Scientist: The target is an LpdD-like chaperone-like domain-containing protein from Clostridia, possibly a single domain of it: METDNFWEIKKKLTFTEICVEVRRLGDDYHILVSGGECPHIGCTVLAIPRPSLDGSGKMSSTASVLNVTGHKDEEVCRYLAEKVSAGKKTTVVCTGGIHMDGITKEQIAEIVEAMRIIAGEIVDK

The starting binder is a nanobody, numbered sequentially rather than by an antibody scheme: QVQLQESGGGLVQPGGSLRLSCAASGSDFSAFSMGWYRQDPGKGRELVALIFSLGGTFYAGSVKGRFTISRDNAKNTVYLEMSSLKPEDTAVYYCNALRVEDGLTIEDFWGQGTQVTVSS

Structure prediction before any mutation:
């Protein structure tokens, strides 16, 4: 069931479907990423917004990462948490991961592009 | 190293159509995900459409049903067929190529852009 405080984004790739569930908790966001052969929690990332240190006036974020599995899940969860935290100027927790045995670099590129799209959709909503 | 050159932009009336092309040189085109982004002055680039090396596609909600991305690997070219154009589609359109090397390094290349103007 989708509401103003809970929705999901699904992106079908050539080899799997990525599901990103977004839940608002007040102004904050909890995001769950799943996909691949055996859905799991591979990483949890907390991102807190901060002004960029480059002097541009743009927002950035500071991330804290708890890894359960390899760095690929970290990159996915960290990217979403950081981008949504900076874009929405609020606290974000992102957890989950995408598991595929024998994943190829082409498949990883699809995941990277999907994460860019999903982050933009969350920030723009 | 990849070099990208966009073409096909121009002035068109609302409701009209354009076809953008992006020719790639200097690398293995078939290994790249290809995309079109657009940018209004003073804003960041927004995704318009994306086609993966393996053929899957994504579209921004604002263009879904009106724009079609395709690629021709034999010609090292990606296309954007734009129909039912609206004034809000006015922007500089950029071609993008992305590849990930064994999950470690993102290679990301951009063209110089082509202007699309939708105005009566």

Where do they meet?

Colleague: The site centers on a helical stretch of the target around Glu110, Glu113, Arg116 and Ile117, beside a strand and loop running from Lys10 to Thr14. The nanobody approaches mainly with CDR2 and CDR3. Every structure and binding effect here is computed, and none is measured.

Scientist: Each candidate is compared with the incumbent, the best design so far. What does the replacement G56S do in CDR2?

Colleague: Predicted binding is reduced. The binder's Gly56 only grazes target Thr14, and with serine the model cannot place the nanobody reliably. The loop may need glycine's backbone freedom, though that slight contact explains little.

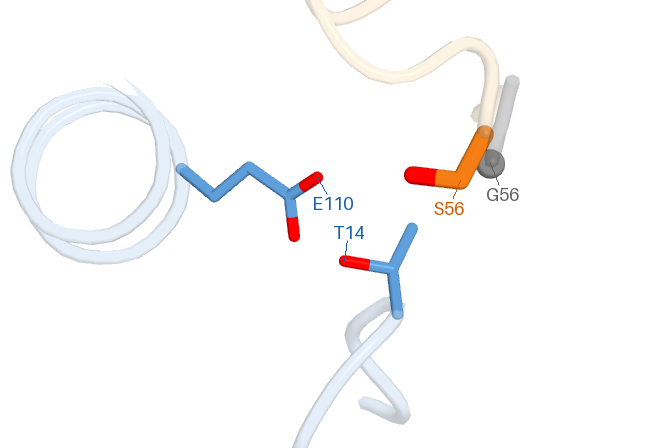
G56S near target Thr14 and Glu110, with the old side chain gray, the new one orange and target residues blue. These views use one predicted model apiece and draw its polar contacts as dashes; the text follows the consensus of the predictions, so the two can differ.

Scientist: What about F52L with L54A, in the same loop?

Colleague: The predicted effect is negative. The binder's Phe52 lies against target Leu13, Glu110 and Glu113, and its Leu54 against target Thr14. Shrinking both may give up too much surface, but no dependable complex emerges to confirm that.

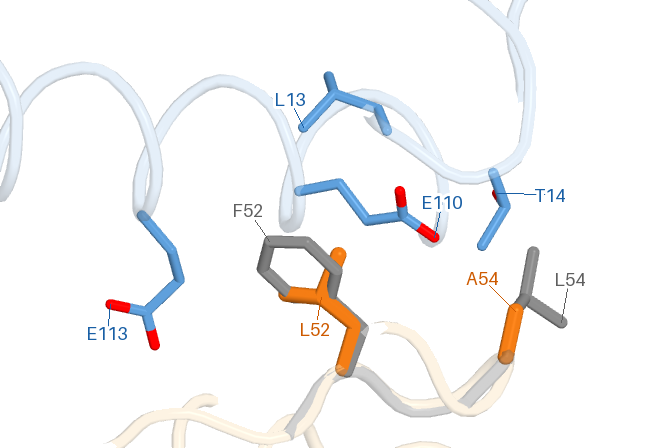
F52L and L54A with target Leu13, Thr14, Glu110 and Glu113.

Scientist: And F52T together with F58V?

Colleague: That candidate is less likely to bind, by the model. It removes both the Phe52 ring and the binder's Phe58 ring, which covers target Lys11, Leu13 and Ile117. Short, branched side chains may substitute poorly here, although the uncertain pose leaves their roles unresolved.

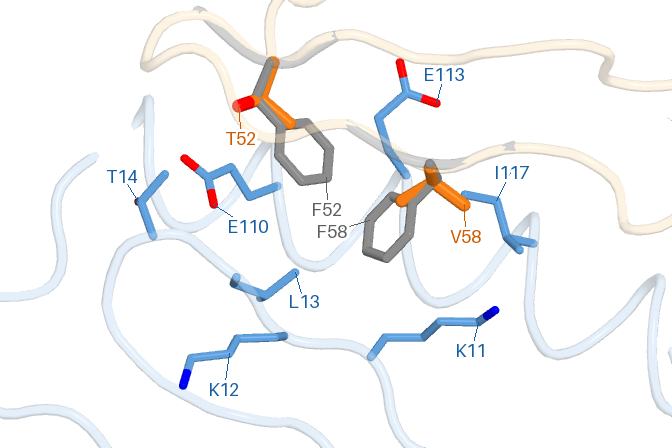
F52T and F58V among target Lys11, Leu13, Glu110, Glu113 and Ile117.

Scientist: How about S33H in CDR1 with N96R in CDR3?

Colleague: The pair is predicted to be harmful. The binder's Ser33 rests against target Glu113, which its Asn96 just brushes. Arginine could in principle pair with that acid, but no convincing arrangement appears. Perhaps the larger side chains crowd it.

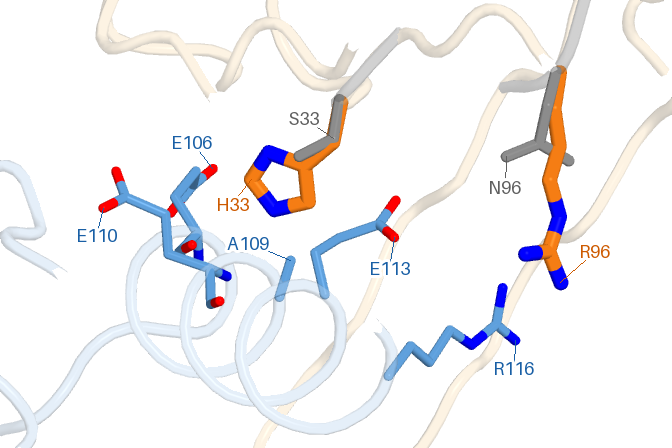
S33H and N96R near target Glu110, Glu113 and Arg116.

Scientist: What comes of L50Y in CDR2 plus L104Y in CDR3?

Colleague: Predicted binding is improved, and this becomes the incumbent. Where the binder's Leu50 simply leaned on target Glu113, Tyr50 hydrogen-bonds to it and meets target Ile117. The binder's Leu104 hardly reached target His71, whereas Tyr104 lies against target Glu75, Ile108 and Val112.

Elsewhere, the binder's Ser33 gains a hydrogen bond to target Glu113 and its Ile106 reaches target Tyr79, while some hydrophobic contacts lapse. Tyrosine's broad ring and polar tip plausibly suit this mix of greasy and acidic surface, but neither replacement can take the credit alone.

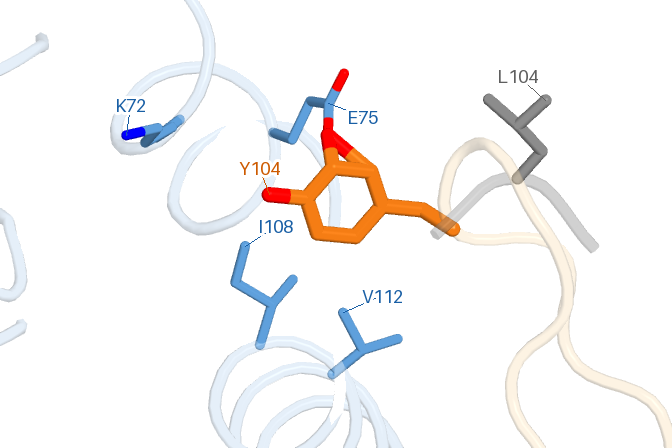
L104Y with target Lys72, Glu75, Ile108 and Val112.

Scientist: From there, what happens with F52Q and Y104L?

Colleague: The predicted effect is strongly negative, with no settled pose. The binder gives up Tyr104's ring against target Glu75, Ile108 and Val112, and Phe52's beside target Leu13. Leucine may cover the former patch less well, but the glutamine could also be responsible.

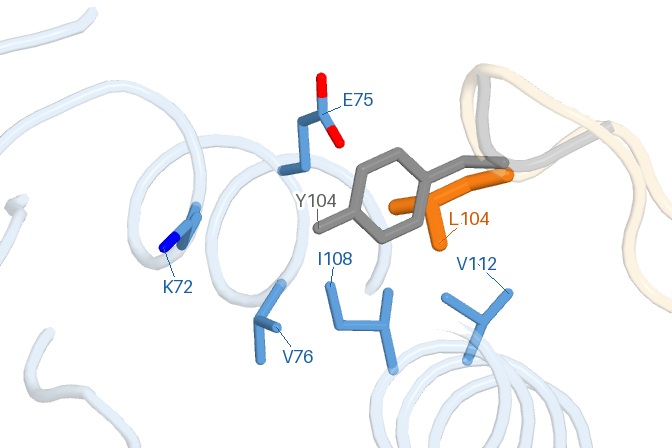
Y104L beside target Glu75, Val76, Ile108 and Val112.

Scientist: And V100S with I106W, both in CDR3?

Colleague: This candidate is much less likely to bind, by the model. The binder's Val100 touches target Ala109 and Val112, and its Ile106 fits against target Tyr79, Val112 and Arg116. Serine offers less hydrophobic surface and tryptophan may be too bulky, though the new placement is too uncertain to tell.

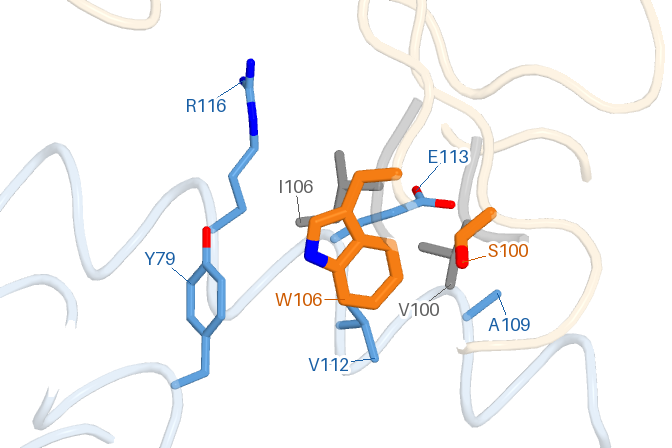
V100S and I106W near target Tyr79, Ala109, Val112 and Arg116.

Scientist: What about F52G combined with D102Y?

Colleague: It is computed to be highly unfavorable. Glycine leaves no side chain to meet target Leu13, Glu110 or Glu113, and may loosen CDR2. The binder's Asp102 has no lasting contact to lose, and without a trustworthy complex the tyrosine's role is unknown.

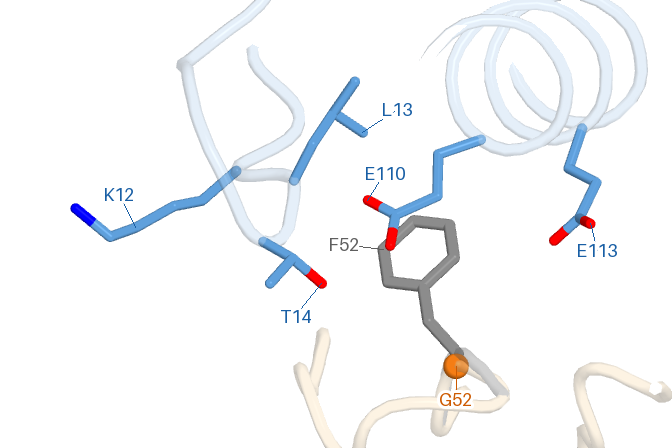
F52G with target Leu13, Thr14, Glu110 and Glu113.

Scientist: How do Y104H and D108Y fare?

Colleague: Predicted binding is greatly reduced, and the nanobody finds no clear position. Histidine brings a smaller, more polar ring to the patch around target Val112. Tyrosine cannot make the salt bridge that the binder's Asp108 forms with target Arg116. Either change could matter.

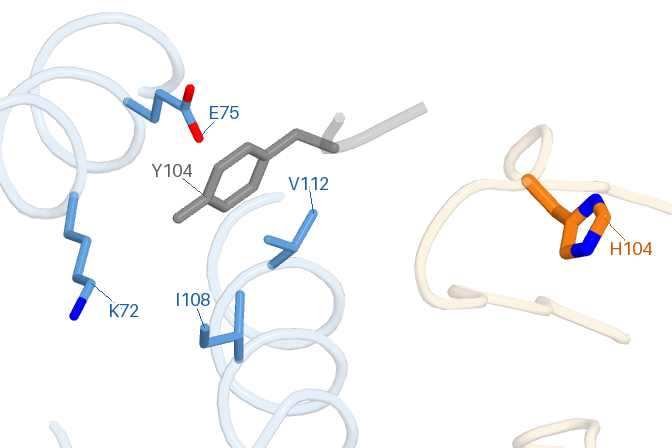
Y104H near target Lys72, Glu75, Ile108 and Val112.

Scientist: What does F58N do by itself?

Colleague: It is predicted to be helpful, and it carries forward with the two tyrosines. The binder's Phe58 lay against target Lys11 and Ile117. Asn58 keeps Lys11, adds target Lys12 and hydrogen-bonds to that residue's backbone. An amide can pair with a strand's exposed backbone, as neither phenylalanine nor valine side chains can, which may explain the gain.

The binder's Phe52 also extends to target Ala114 and Ile117. The gain comes even though its Ser33 and Tyr50 lose their hydrogen bonds to target Glu113, and its Leu47 loses target Ile117.

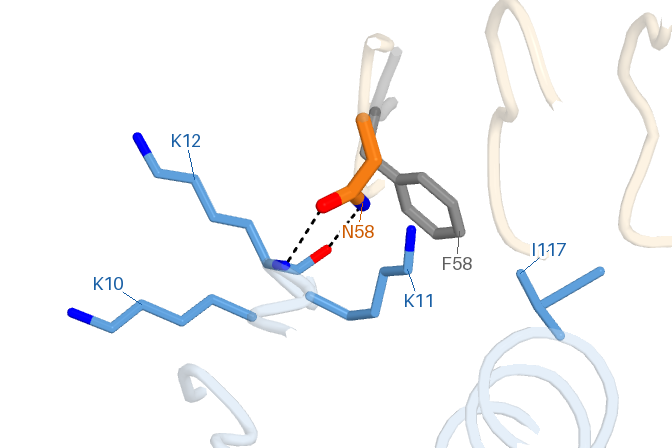
F58N with target Lys10, Lys11, Lys12 and Ile117.

Scientist: On that incumbent, what about F52Q with Y104R?

Colleague: The combination is predicted to be very harmful. It removes Phe52's broad contact, from target Leu13 across to Ile117, and the binder's Tyr104 ring beside target Glu75. Arginine looks like a natural partner for that acid, yet no reliable pose results, so opposite charge does not rescue this pair.

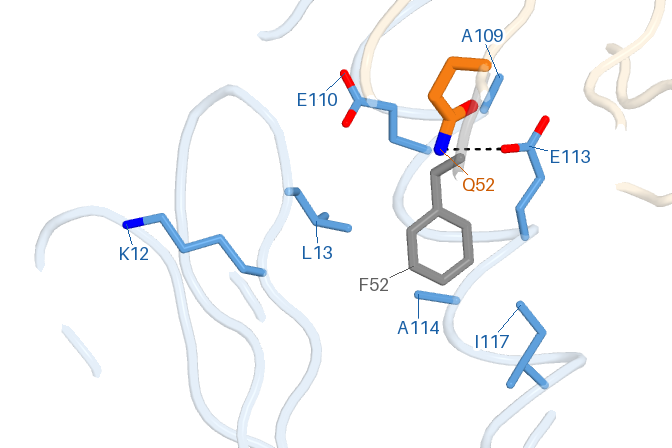
F52Q among target Leu13, Glu110, Glu113, Ala114 and Ile117.

Scientist: And the conservative replacements S53T and I106V?

Colleague: They are computed to be unfavorable. In the incumbent, the binder's Ser53 hydrogen-bonds to target Glu113 through both backbone and side chain, but Thr53 merely skims target Glu106. The binder's Val106 just grazes target Val112, losing isoleucine's contacts with target Tyr79 and Arg116. The nanobody also settles differently, suggesting that a methyl group added or removed can disturb a close fit.

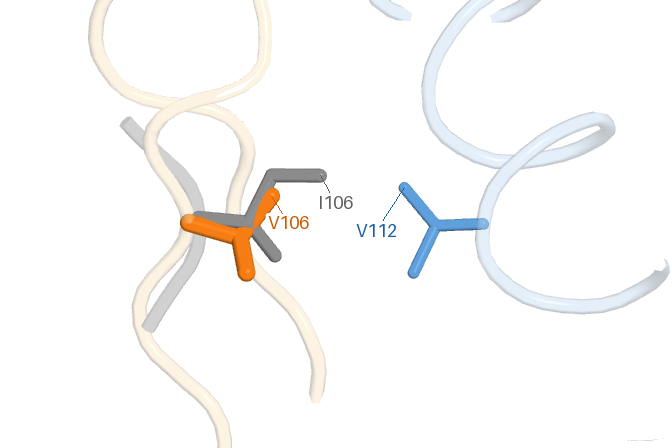
I106V beside target Val112.

Scientist: What is the result of F52S with T57A?

Colleague: The predicted effect is positive, making this the incumbent. The binder's Ser52 gives up phenylalanine's wide contact but sits against target Glu110 and hydrogen-bonds to it. Binder position 57 only brushes target Lys12, as either threonine or alanine. The binder's Tyr50 gains target Lys11, although its Leu54 loses a backbone hydrogen bond to target Glu110 and its Lys64 comes near the like-charged target Lys12.

So position 52 does not require a ring. A small hydroxyl may suit the acid, but alanine could contribute too. The earlier threonine had a hydroxyl as well, though it was branched and came with a different partner replacement.

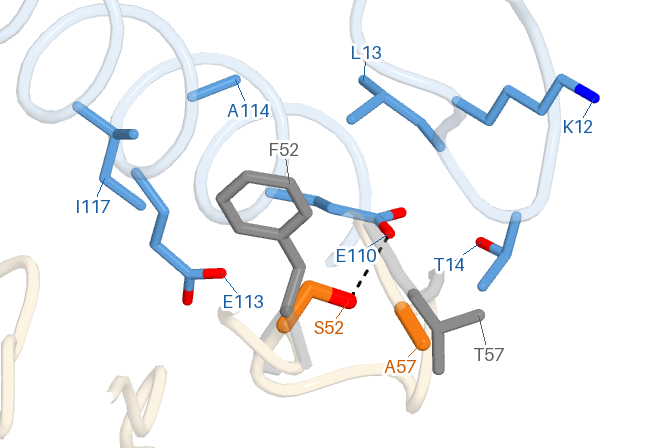
F52S and T57A near target Lys12, Leu13, Glu110 and Glu113.

Scientist: What follows from S52H and V100L?

Colleague: By the model, the candidate is far less likely to bind and has no well-defined placement. Histidine supplants the serine bonded to target Glu110, and leucine lengthens the side chain against target Ala109 and Val112. Either may fit its spot poorly.

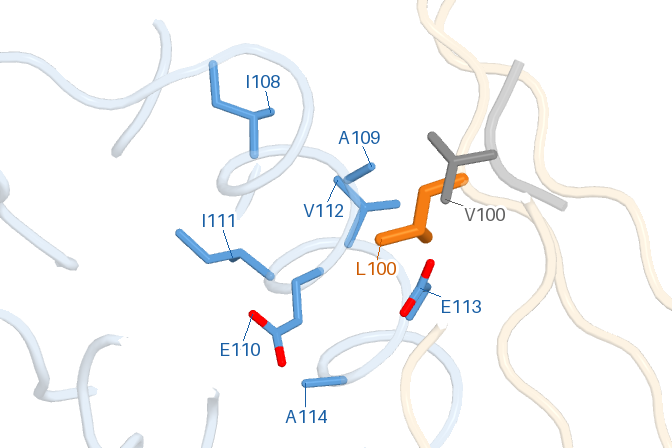
V100L with target Ile108, Ala109, Val112 and Glu113.

Scientist: And D108N alone?

Colleague: Predicted binding is reduced. The binder's Asp108 forms a salt bridge with target Arg116, while Asn108 keeps no consistent contact. The binder's Ile106 also loses target Tyr79 and Val112. Since asparagine is similar in size but neutral, the charge probably matters and may help hold this part of CDR3 in place.

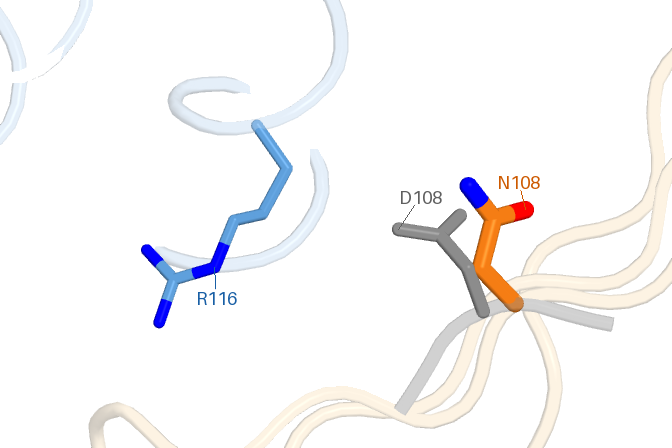
D108N beside target Arg116.

Scientist: What about S53P with Y104V?

Colleague: Together they are computed to be strongly unfavorable. Proline has neither the backbone NH nor the hydroxyl that serine can offer target Glu113. Valine has less reach than Tyr104 toward target Glu75 and Val112. Both are plausible causes, but the complex is too uncertain to separate them.

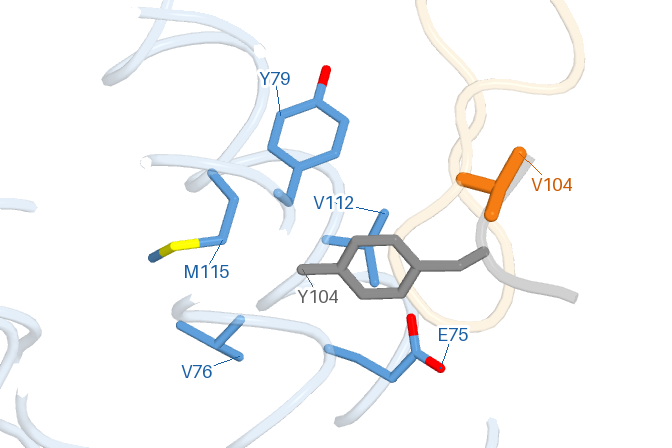
Y104V near target Glu75, Val76, Tyr79 and Val112.

Scientist: How does S52K with L98W turn out?

Colleague: The model predicts a large negative effect and offers no credible pose. Lysine could complement target Glu110, but it is much longer than the serine bonded there. The binder's Leu98 nestles against target Arg116 and Ile117, where tryptophan may lack room.

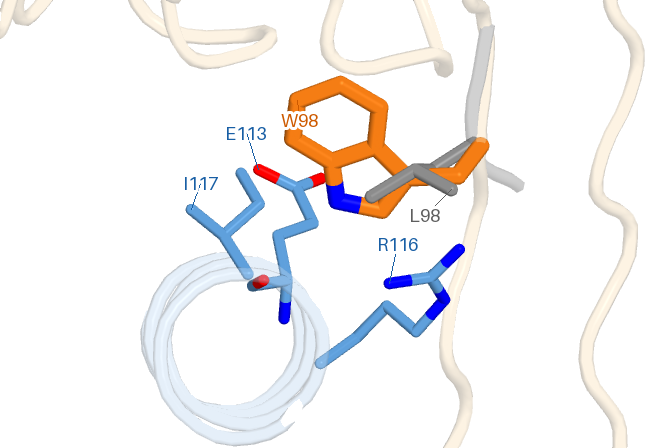
L98W with target Glu113, Arg116 and Ile117.

Scientist: And A31N in CDR1 with Y50A?

Colleague: Predicted binding is sharply reduced. The binder's Ala31 makes only glancing contact with target Glu113, while its Tyr50 spans target Lys11 and Ile117. Losing that link between strand and helix is the likelier cause, though the placement is unreliable and asparagine may share the blame.

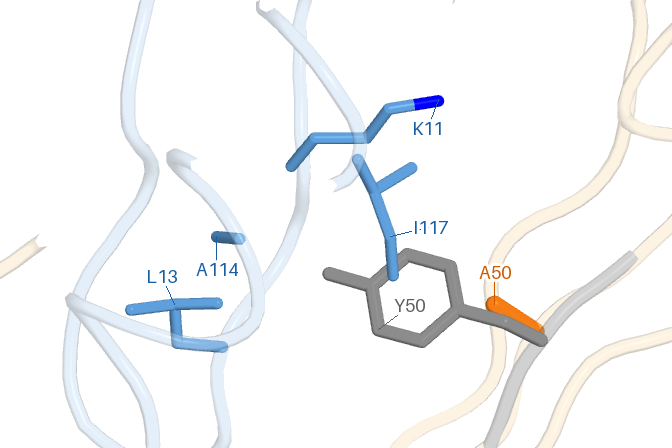
Y50A among target Lys11, Leu13, Ala114 and Ile117.

Scientist: Which design is best overall?

Colleague: The one carrying L50Y, F52S, T57A, F58N and L104Y. It is predicted to be far more likely to bind than the start, with a confidently modelled interface: QVQLQESGGGLVQPGGSLRLSCAASGSDFSAFSMGWYRQDPGKGRELVAYISSLGGANYAGSVKGRFTISRDNAKNTVYLEMSSLKPEDTAVYYCNALRVEDGYTIEDFWGQGTQVTVSS

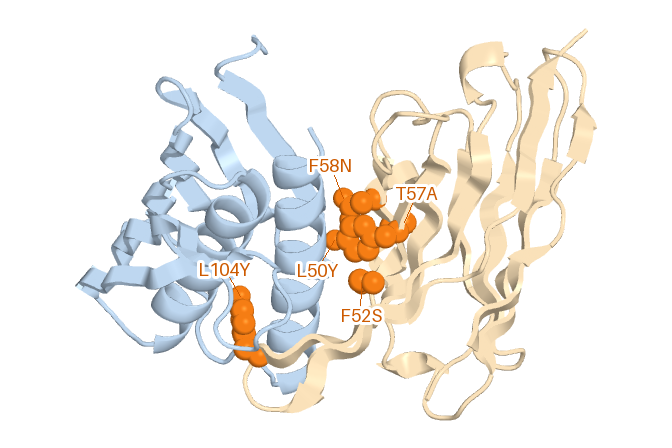
The whole final complex, with the target pale blue, the binder pale orange and side chains that differ from the start as orange spheres.

Scientist: What does this target want from a binder?

Colleague: The predictions favor small polar side chains facing the helix's acids: binder Ser52 at target Glu110, and Ser53 and Ser33 at target Glu113. They favor an amide at binder position 58 for the backbone of target Lys12, and an acid at 108 for target Arg116. Those last two preferences have the clearest support, because each comes from a lone replacement, as does keeping binder Gly56.

Around these polar contacts, they favor binder tyrosines at 50, against target Lys11 and Ile117, and at 104, against target Glu75 and Val112. Moderate aliphatic side chains complete the interface, with binder Leu54 by target Thr14, and binder Leu98, Val100 and Ile106 along the helix.

They argue against neutralizing binder Asp108. More tentatively, since these changes come in pairs, they argue against giving up either tyrosine, altering Ser53, resizing the aliphatic residues, or adding long basic side chains merely because a target acid is nearby.